# Mutating a minibinder against a CENP-V/GFA domain-containing protein

The target is a CENP-V/GFA domain-containing protein, possibly just one domain of it: MAPKDYTGGCHCGLIRWTARIDLENNPTGKCNCTSCLKTRAWELLVAPSDFALHPSSDPANLTDYTFGSKRVHHLFCKTCGVRSFGRGDLPGWLGEFVAVSVVCLEGVSDAEMAGLEVVFRNGREDRYGEEPAVTGHL

The starting design is a 70-residue minibinder: GLSLVEQMKLAVDAGDVERFRELAKRLKASGSPSVDADLQEVKNYLENRMFYNKKLYKAARRMFRELDAQ

Predicted complex (target, then binder):
Amino acid sequence: MAPKDYTGGCHCGLIRWTARIDLENNPTGKCNCTSCLKTRAWELLVAPSDFALHPSSDPANLTDYTFGSKRVHHLFCKTCGVRSFGRGDLPGWLGEFVAVSVVCLEGVSDAEMAGLEVVFRNGREDRYGEEPAVTGHL
Amino acid sequence: GLSLVEQMKLAVDAGDVERFRELAKRLKASGSPSVDADLQEVKNYLENRMFYNKKLYKAARRMFRELDAQ
Repeated sequence: MAPKDYTGGCHCGLIRWTARIDLENNPTGKCNCTSCLKTRAWELLVAPSDFALHPSSDPANLTDYTFGSKRVHHLFCKTCGVRSFGRGDLPGWLGEFVAVSVVCLEGVSDAEMAGLEVVFRNGREDRYGEEPAVTGHL
Repeated sequence: GLSLVEQMKLAVDAGDVERFRELAKRLKASGSPSVDADLQEVKNYLENRMFYNKKLYKAARRMFRELDAQ
């Protein structure tokens, strides 16, 4: 199976991008850590070389929120507030990545999106390989 | 020769849970002063595969539990 190019972005159209993704083989995830829970994150990770901000999308229209080690950038559209993607560099672990919000992908039907497997991760306890005991609210 | 950590990473990539379990026991019993760092490196590698490779998810989750075993 070959990866495909998807377009996506925020709600108001100021932030648009393309991402090269193999939806059949790239897991999607939901984590119970406080940041992921409050932002309602449902994401998949791609290499930076597989992601491109649309040339018309001005990065100045993104709010960049970081915390802790400041290695992960949570990027929100300044106008509509949607976090359609983020960036991170976690050497020795996840490496360099772009986190793509699954619900912000275009060209994915409701049935196709509903059929994606979700990996639940226990980030609250720093045990990302473990499924949390409670997942119904994620 | 390959280190125990390198052999464990190969077992992860092969989805070979039984080989991984054997290697984890050997690493924990090795007496090496780097055991804690080695176990953390293997844990990071397992989690990486679970973020990036859907085909390995079930095996990787089982291997994650083997790392927690005493």

The site on the target combines strand residues, including Leu45, Leu94, Val119 and Arg121, with loops around Asn25, Trp93 and the stretch from Asp126 to Glu131. The binder meets it with helices 3 and 4. All structures and changes in binding here come from prediction, not measurement. Each variant is built on the running best and compared with it.

## 1. Positions 55 and 61

With arginine in place of Lys55 and lysine in place of Arg61, the binder's predicted affinity falls sharply. In the starting design, Lys55 only grazes target Asn25, whereas Arg61 hydrogen-bonds to the backbone of target Phe120 and Gly129 and rests against Glu131. The variant cannot be placed on the target with confidence.

Lysine keeps the charge but lacks the broad guanidinium group that lets arginine reach several acceptors at once. That makes position 61 the likelier cause, although the mutations are not separated.

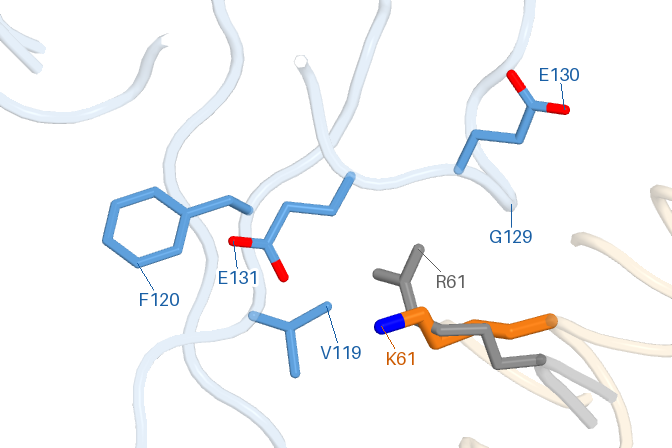
Lysine in place of Arg61 near target Phe120, Gly129 and Glu131, with the old side chain gray, the new one orange and target residues blue. The close-ups each come from a single predicted structure, whose polar contacts are dashed; some don't hold up in repeat predictions, and the text doesn't count them.

## 2. Positions 59 and 68

Serine goes in place of Ala59 and methionine in place of Asp68, and predicted binding is improved. Position 59 has no lasting contact with the target in either form. At position 68, a salt bridge to target Arg127 gives way to packing against the same residue.

Arginine offers a long aliphatic stem as well as a charge, and covering it may be worth more than an ion pair that competes with water. Ser59 could also contribute indirectly. Both mutations enter the running best.

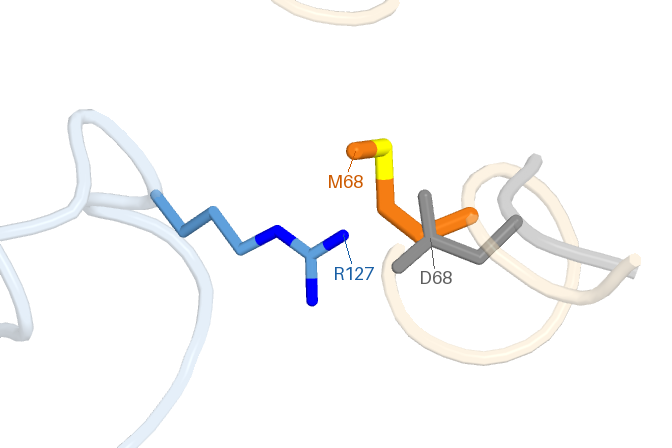
Methionine in place of Asp68, beside target Arg127.

## 3. Positions 57 and 62

Predicted affinity rises with isoleucine in place of Tyr57 and glutamate in place of Arg62. The tyrosine packs against target Val119, while the isoleucine reaches both Val119 and Pro27. A compact, branched side chain plausibly fits this nonpolar patch better than a flat ring.

Neither residue at position 62 engages the target steadily, though reversing its charge could affect the helix or longer-range electrostatics. The pair is carried forward together.

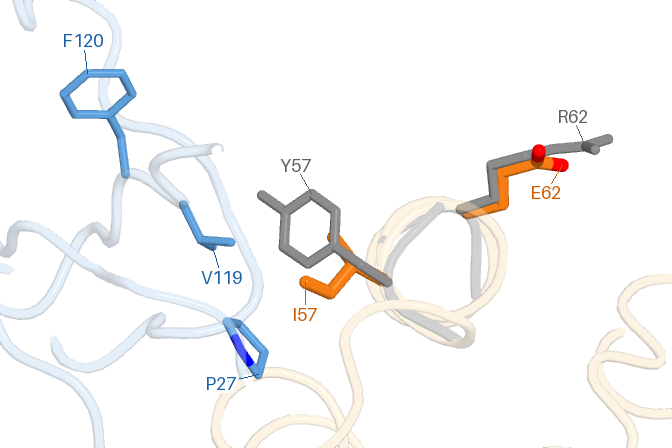
Isoleucine in place of Tyr57 and glutamate in place of Arg62, with target Pro27, Val119 and Phe120.

## 4. Positions 51 and 55

This variant has tryptophan in place of Phe51 and histidine in place of Lys55, and it underperforms badly in silico. Phe51 sits among target Leu45, Leu94, Arg121 and Tyr128. Tryptophan keeps the other partners but loses Tyr128, and binder Lys54 comes away from target Glu117.

New hydrogen bonds, from His55 to target Asn25 and from binder Glu47 to the backbone of target Gly129, do not compensate. The larger ring may seat the helix differently, though the histidine cannot be cleared of blame. The running best stands.

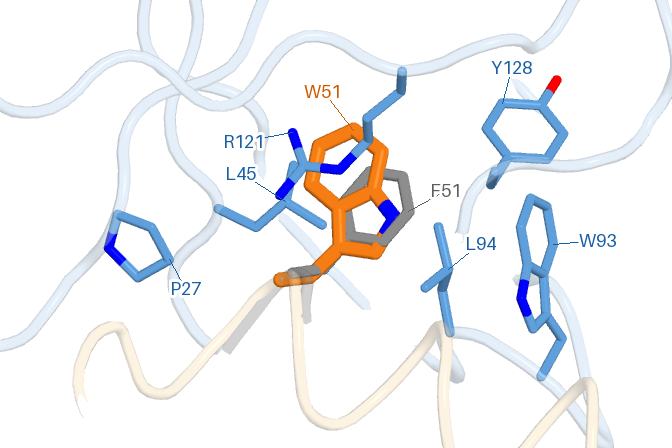
Tryptophan in place of Phe51, among target Leu45, Leu94, Arg121 and Tyr128.

## 5. Positions 50 and 51

Glutamine in place of Met50, together with leucine in place of Phe51, greatly reduces predicted binding. In the running best, Met50 packs against target Gly129 and makes a backbone hydrogen bond to target Arg121. The variant yields no reliable bound arrangement, so its contacts cannot be read.

Glutamine is more polar than methionine, and leucine is smaller than phenylalanine and lacks its flat face. Either could loosen the nonpolar packing here, and neither is kept.

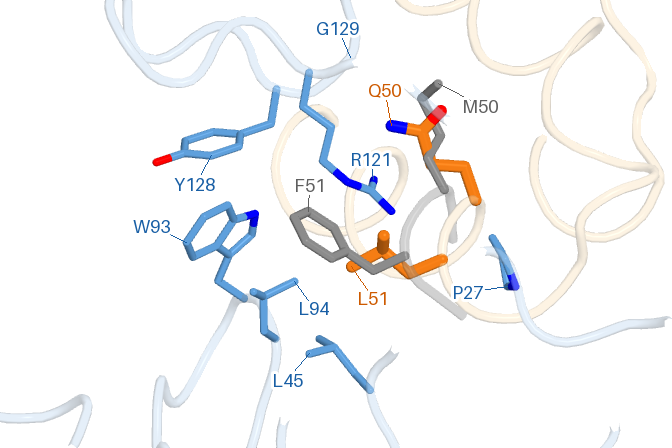
Glutamine in place of Met50 and leucine in place of Phe51, laid onto the earlier design's pose near target Leu45, Leu94, Arg121, Tyr128 and Gly129.

## 6. Positions 57 and 68

With glutamate in place of Ile57 and tyrosine in place of Met68, predicted affinity falls steeply. Glu57 still touches target Val119, but it loses Pro27 and brings a negative charge close to target Glu117. Tyr68 packs against target Arg127, as methionine does.

Elsewhere, binder Asn44 loses its hydrogen bond to the backbone of target Gly92, and binder Arg61 loses a salt bridge to target Glu131. Repulsion and poorer packing at position 57 are the most direct explanation, though the tyrosine may add to the cost. Both are set aside.

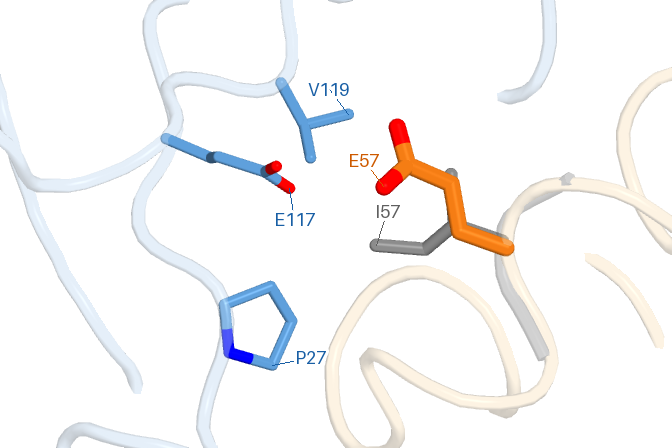
Glutamate in place of Ile57, near target Pro27, Glu117 and Val119.

## 7. Position 61

The only mutation is valine in place of Arg61, and predicted binding is severely reduced. The model no longer settles on a trustworthy complex. Valine is too short and nonpolar to replace the hydrogen bonds to the backbone of target Phe120 and Gly129 or the salt bridge to Glu131, and it is also a weaker helix former.

This time the loss belongs to position 61 alone. Together with the earlier lysine variant, it suggests that arginine's reach and hydrogen bonding matter beyond its charge. Arg61 stays.

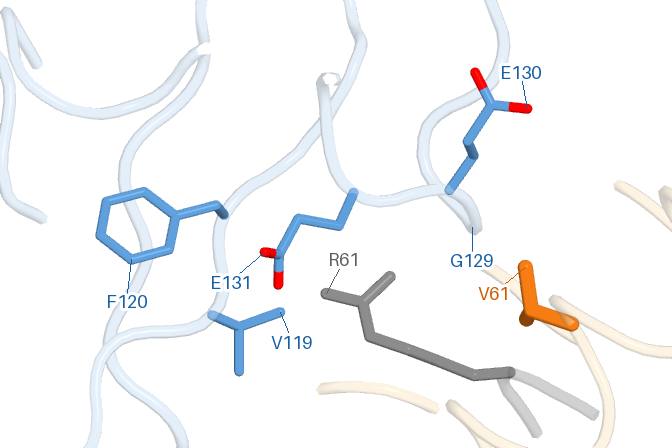
Valine in place of Arg61, laid onto the earlier design's pose near target Phe120, Gly129 and Glu131.

## 8. Position 64

Carrying tyrosine in place of Phe64, the next variant outperforms the running best in silico. Both rings pack against target Arg127, Gly129 and Glu130. No new hydrogen bond appears, and binder Arg61 actually loses its salt bridge to target Glu131.

The contacts therefore do not explain the gain. A hydroxyl may simply suit the edge of this charged loop better than a bare ring. Tyr64 joins the running best.

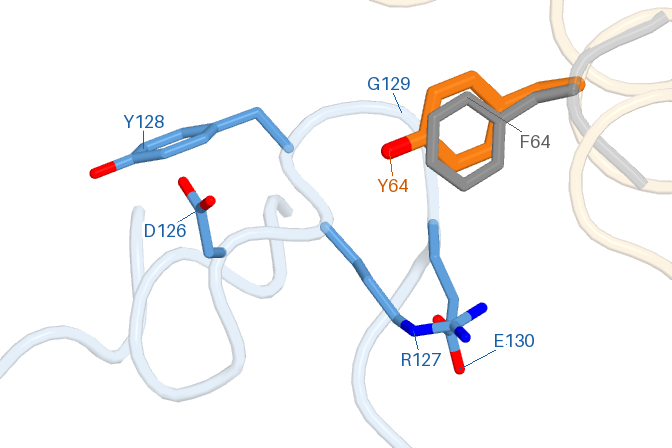
Tyrosine in place of Phe64, along the target loop from Asp126 to Glu130.

## 9. Positions 57 and 68

Predicted affinity falls with tyrosine in place of Ile57 and glutamate in place of Met68. The restored tyrosine packs against target Val119 but not Pro27. Glu68 makes only glancing contact with target Arg127, despite their opposite charges.

Salt bridges form from binder Lys54 to target Glu117 and from binder Arg61 to target Glu131, yet the variant still trails. Its cost cannot be divided between the mutations, but it fits the idea that nonpolar packing matters more here than extra ion pairs. Ile57 and Met68 remain.

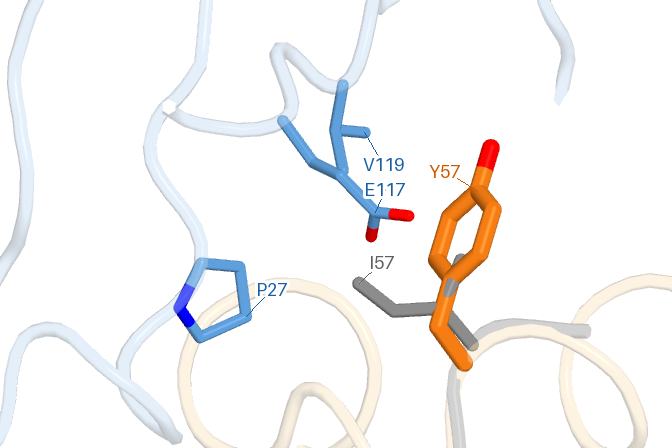
Tyrosine in place of Ile57, near target Pro27, Glu117 and Val119.

## 10. Positions 50 and 51

Proline in place of Met50 and methionine in place of Phe51 bring a large drop in predicted affinity. No dependable binding geometry emerges. Proline lacks an amide hydrogen and tends to distort helices, so it may disturb helix 3 just where it meets target Arg121 and Gly129.

Methionine at position 51 is hydrophobic, but its flexible chain may be a poor substitute for a rigid ring between target Leu45, Leu94 and Tyr128. Either mutation could account for the result, and both are dropped.

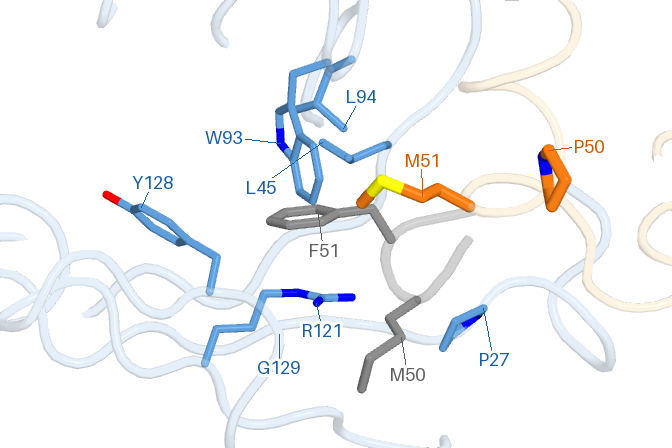
Proline in place of Met50 and methionine in place of Phe51, with target Leu45, Leu94, Arg121, Tyr128 and Gly129.

## 11. Positions 52 and 53

With phenylalanine in place of both Tyr52 and Asn53, predicted binding is essentially unchanged. Tyr52 packs against target Leu45 and Leu94 and hydrogen-bonds to the Leu94 backbone, while Phe52 retains only Leu45. Position 53, in the binder's connecting loop, just brushes target Asn25 and Pro27 either way.

The salt bridge from binder Arg61 to target Glu131 also returns. The Tyr52 hydroxyl seems dispensable in this setting, unless the other changes mask its loss. With no clear advantage, the variant is not adopted.

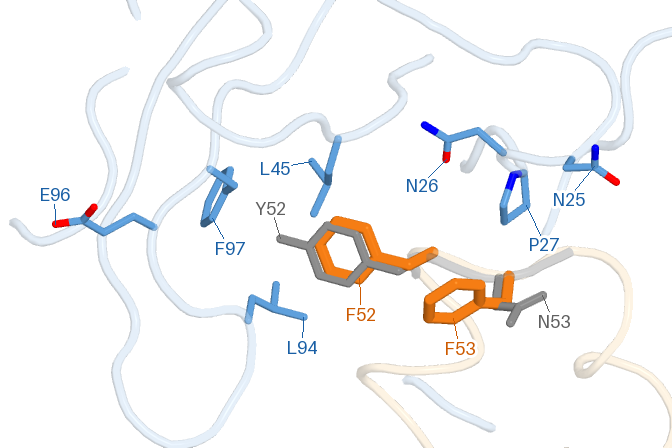
Phenylalanine in place of Tyr52 and Asn53, with target Asn25, Pro27, Leu45 and Leu94.

## 12. Positions 52 and 64

Combining phenylalanine in place of Tyr52 with leucine in place of Tyr64 makes predicted affinity fall a long way. Phe52 again keeps only target Leu45. Leu64 touches target Gly129 but loses Arg127 and Glu130, and binder Met68 also parts from Arg127. Binder Phe51 gains contact with target Trp93, without rescuing the variant.

Since Phe52 is tolerated in the previous variant, leucine is the stronger suspect. A broad ring at position 64 probably spans the target loop and helps hold Arg127 within reach of Met68. Both tyrosines stay.

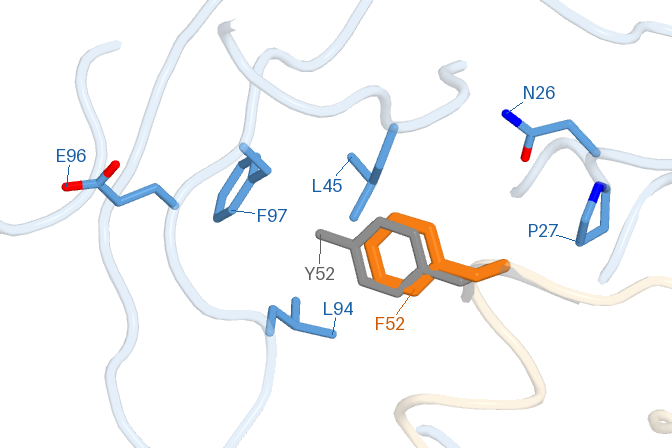
Phenylalanine in place of Tyr52, near target Leu45 and Leu94.

## 13. Positions 47 and 51

A variant with threonine in place of Glu47 and asparagine in place of Phe51 underperforms by a wide margin in silico. Its position on the target becomes uncertain. In the running best, Glu47 packs against target Trp93 and Tyr128, hydrogen-bonding to Trp93 and to the Tyr128 backbone.

Threonine is probably too short to bridge those residues, while asparagine puts a small polar group into the largely nonpolar site of Phe51. The two effects cannot be separated, and neither mutation is retained.

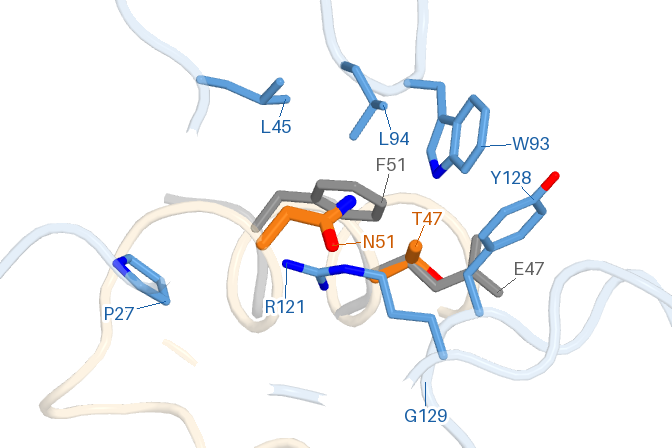
Threonine in place of Glu47 and asparagine in place of Phe51, laid onto the earlier design's pose near target Leu45, Trp93, Leu94 and Tyr128.

## 14. Position 47

Methionine in place of Glu47, on its own, strongly reduces predicted binding. It still packs against target Trp93 and Tyr128, but the hydrogen bonds are gone. Binder Lys43 also loses its bond to the backbone of target Asp126, and binder Phe51 exchanges target Tyr128 for Trp93.

Because the packing partners at position 47 are preserved, the carboxylate looks like the important feature. It probably fixes helix 3 against both target loops and so positions its neighbors. Glu47 is kept.

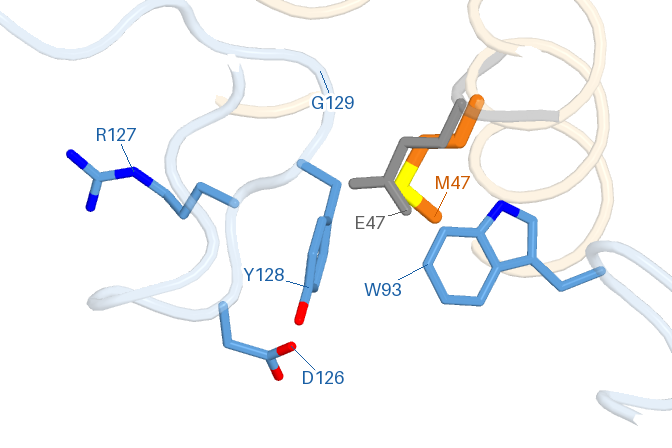
Methionine in place of Glu47, with target Trp93 and the loop from Asp126 to Gly129.

## 15. Positions 64 and 68

Here phenylalanine goes in place of both Tyr64 and Met68, and predicted affinity falls. Phe64 retains target Arg127, Gly129 and Glu130, Phe68 packs against Arg127, and binder Arg61 regains its salt bridge to target Glu131.

Nothing in those contacts accounts for the decline. It does agree with the earlier direct comparison favoring tyrosine at position 64, which leaves the effect of Phe68 unresolved. The running best is unaltered.

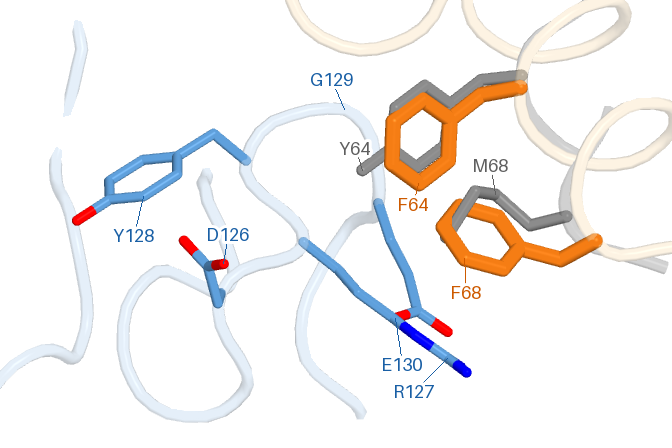
Phenylalanine in place of Tyr64 and Met68, along the target loop from Asp126 to Glu130.

## 16. Positions 54 and 57

With phenylalanine in place of Lys54 and leucine in place of Ile57, the binder underperforms in silico. Phe54 still packs against target Asn25, Pro27 and Glu117, but the backbone-to-backbone hydrogen bond with Asn25 disappears, as does the positive charge near Glu117. Leu57 keeps target Val119 and loses Pro27.

Binder Lys43 gains a salt bridge to target Asp126, which is not enough. Shape may matter as much as hydrophobicity at position 57, although Phe54 could equally be responsible. Neither is carried forward.

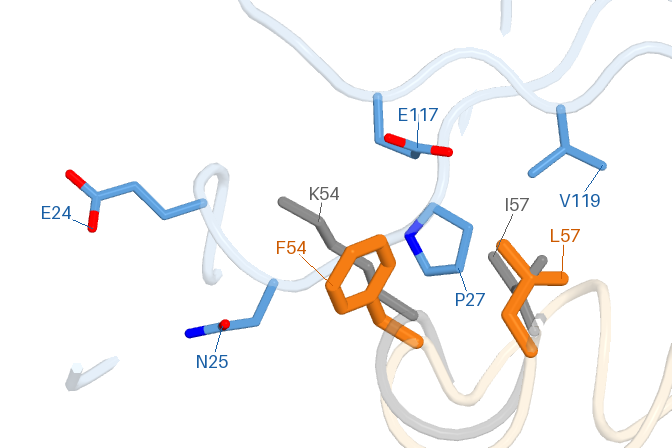
Phenylalanine in place of Lys54 and leucine in place of Ile57, near target Asn25, Pro27, Glu117 and Val119.

## What the target wants from a binder

The best design overall is variant 8: GLSLVEQMKLAVDAGDVERFRELAKRLKASGSPSVDADLQEVKNYLENRMFYNKKLIKSAREMYRELMAQ

It differs from the start by Ile57, Ser59, Glu62, Tyr64 and Met68. Its predicted binding is greatly improved, and its interface is modelled with confidence.

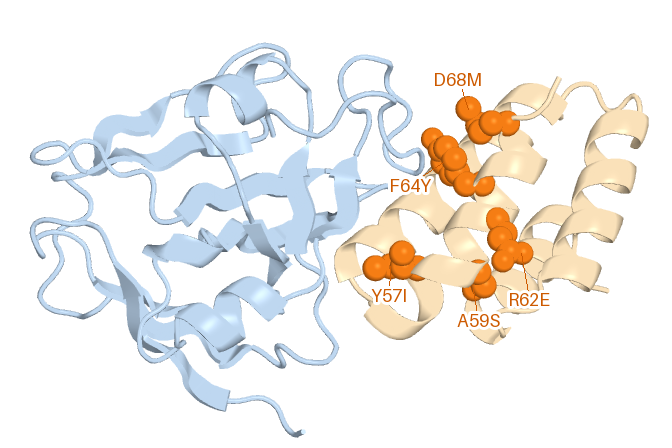
The whole final complex, with the target pale blue, the binder pale orange and the side chains that differ from the start as orange spheres.

On helix 3, the predictions favor glutamate at position 47, hydrogen-bonding to target Trp93 and the Tyr128 backbone, and phenylalanine at 51, among target Leu45, Leu94, Arg121 and Tyr128. Every variant replacing Phe51 fares far worse, though each carries a second mutation. Met50 and an aromatic ring at 52 flank it, while binder Lys43, Asn44 and Asn48, never mutated here, bond to the target's backbone.

On helix 4, they favor lysine at 54 beside target Asn25, isoleucine at 57 across target Pro27 and Val119, tyrosine at 64 along target Arg127 to Glu130, and methionine at 68 against Arg127. Only the tyrosine is supported by a single-mutation comparison. Arg61 is also worth keeping: it is not among the final model's steady contacts, but both variants that replace it suffer large predicted losses.

The predictions argue against removing the carboxylate at 47, resizing the ring at 51, putting proline at 50, placing an acid at 57 near target Glu117, or giving up the ring at 64. Extra salt bridges are a poor guide, since several variants gain them without any rise in predicted affinity. The models favor closely fitted packing, held in place by hydrogen bonds to the target's backbone and Trp93.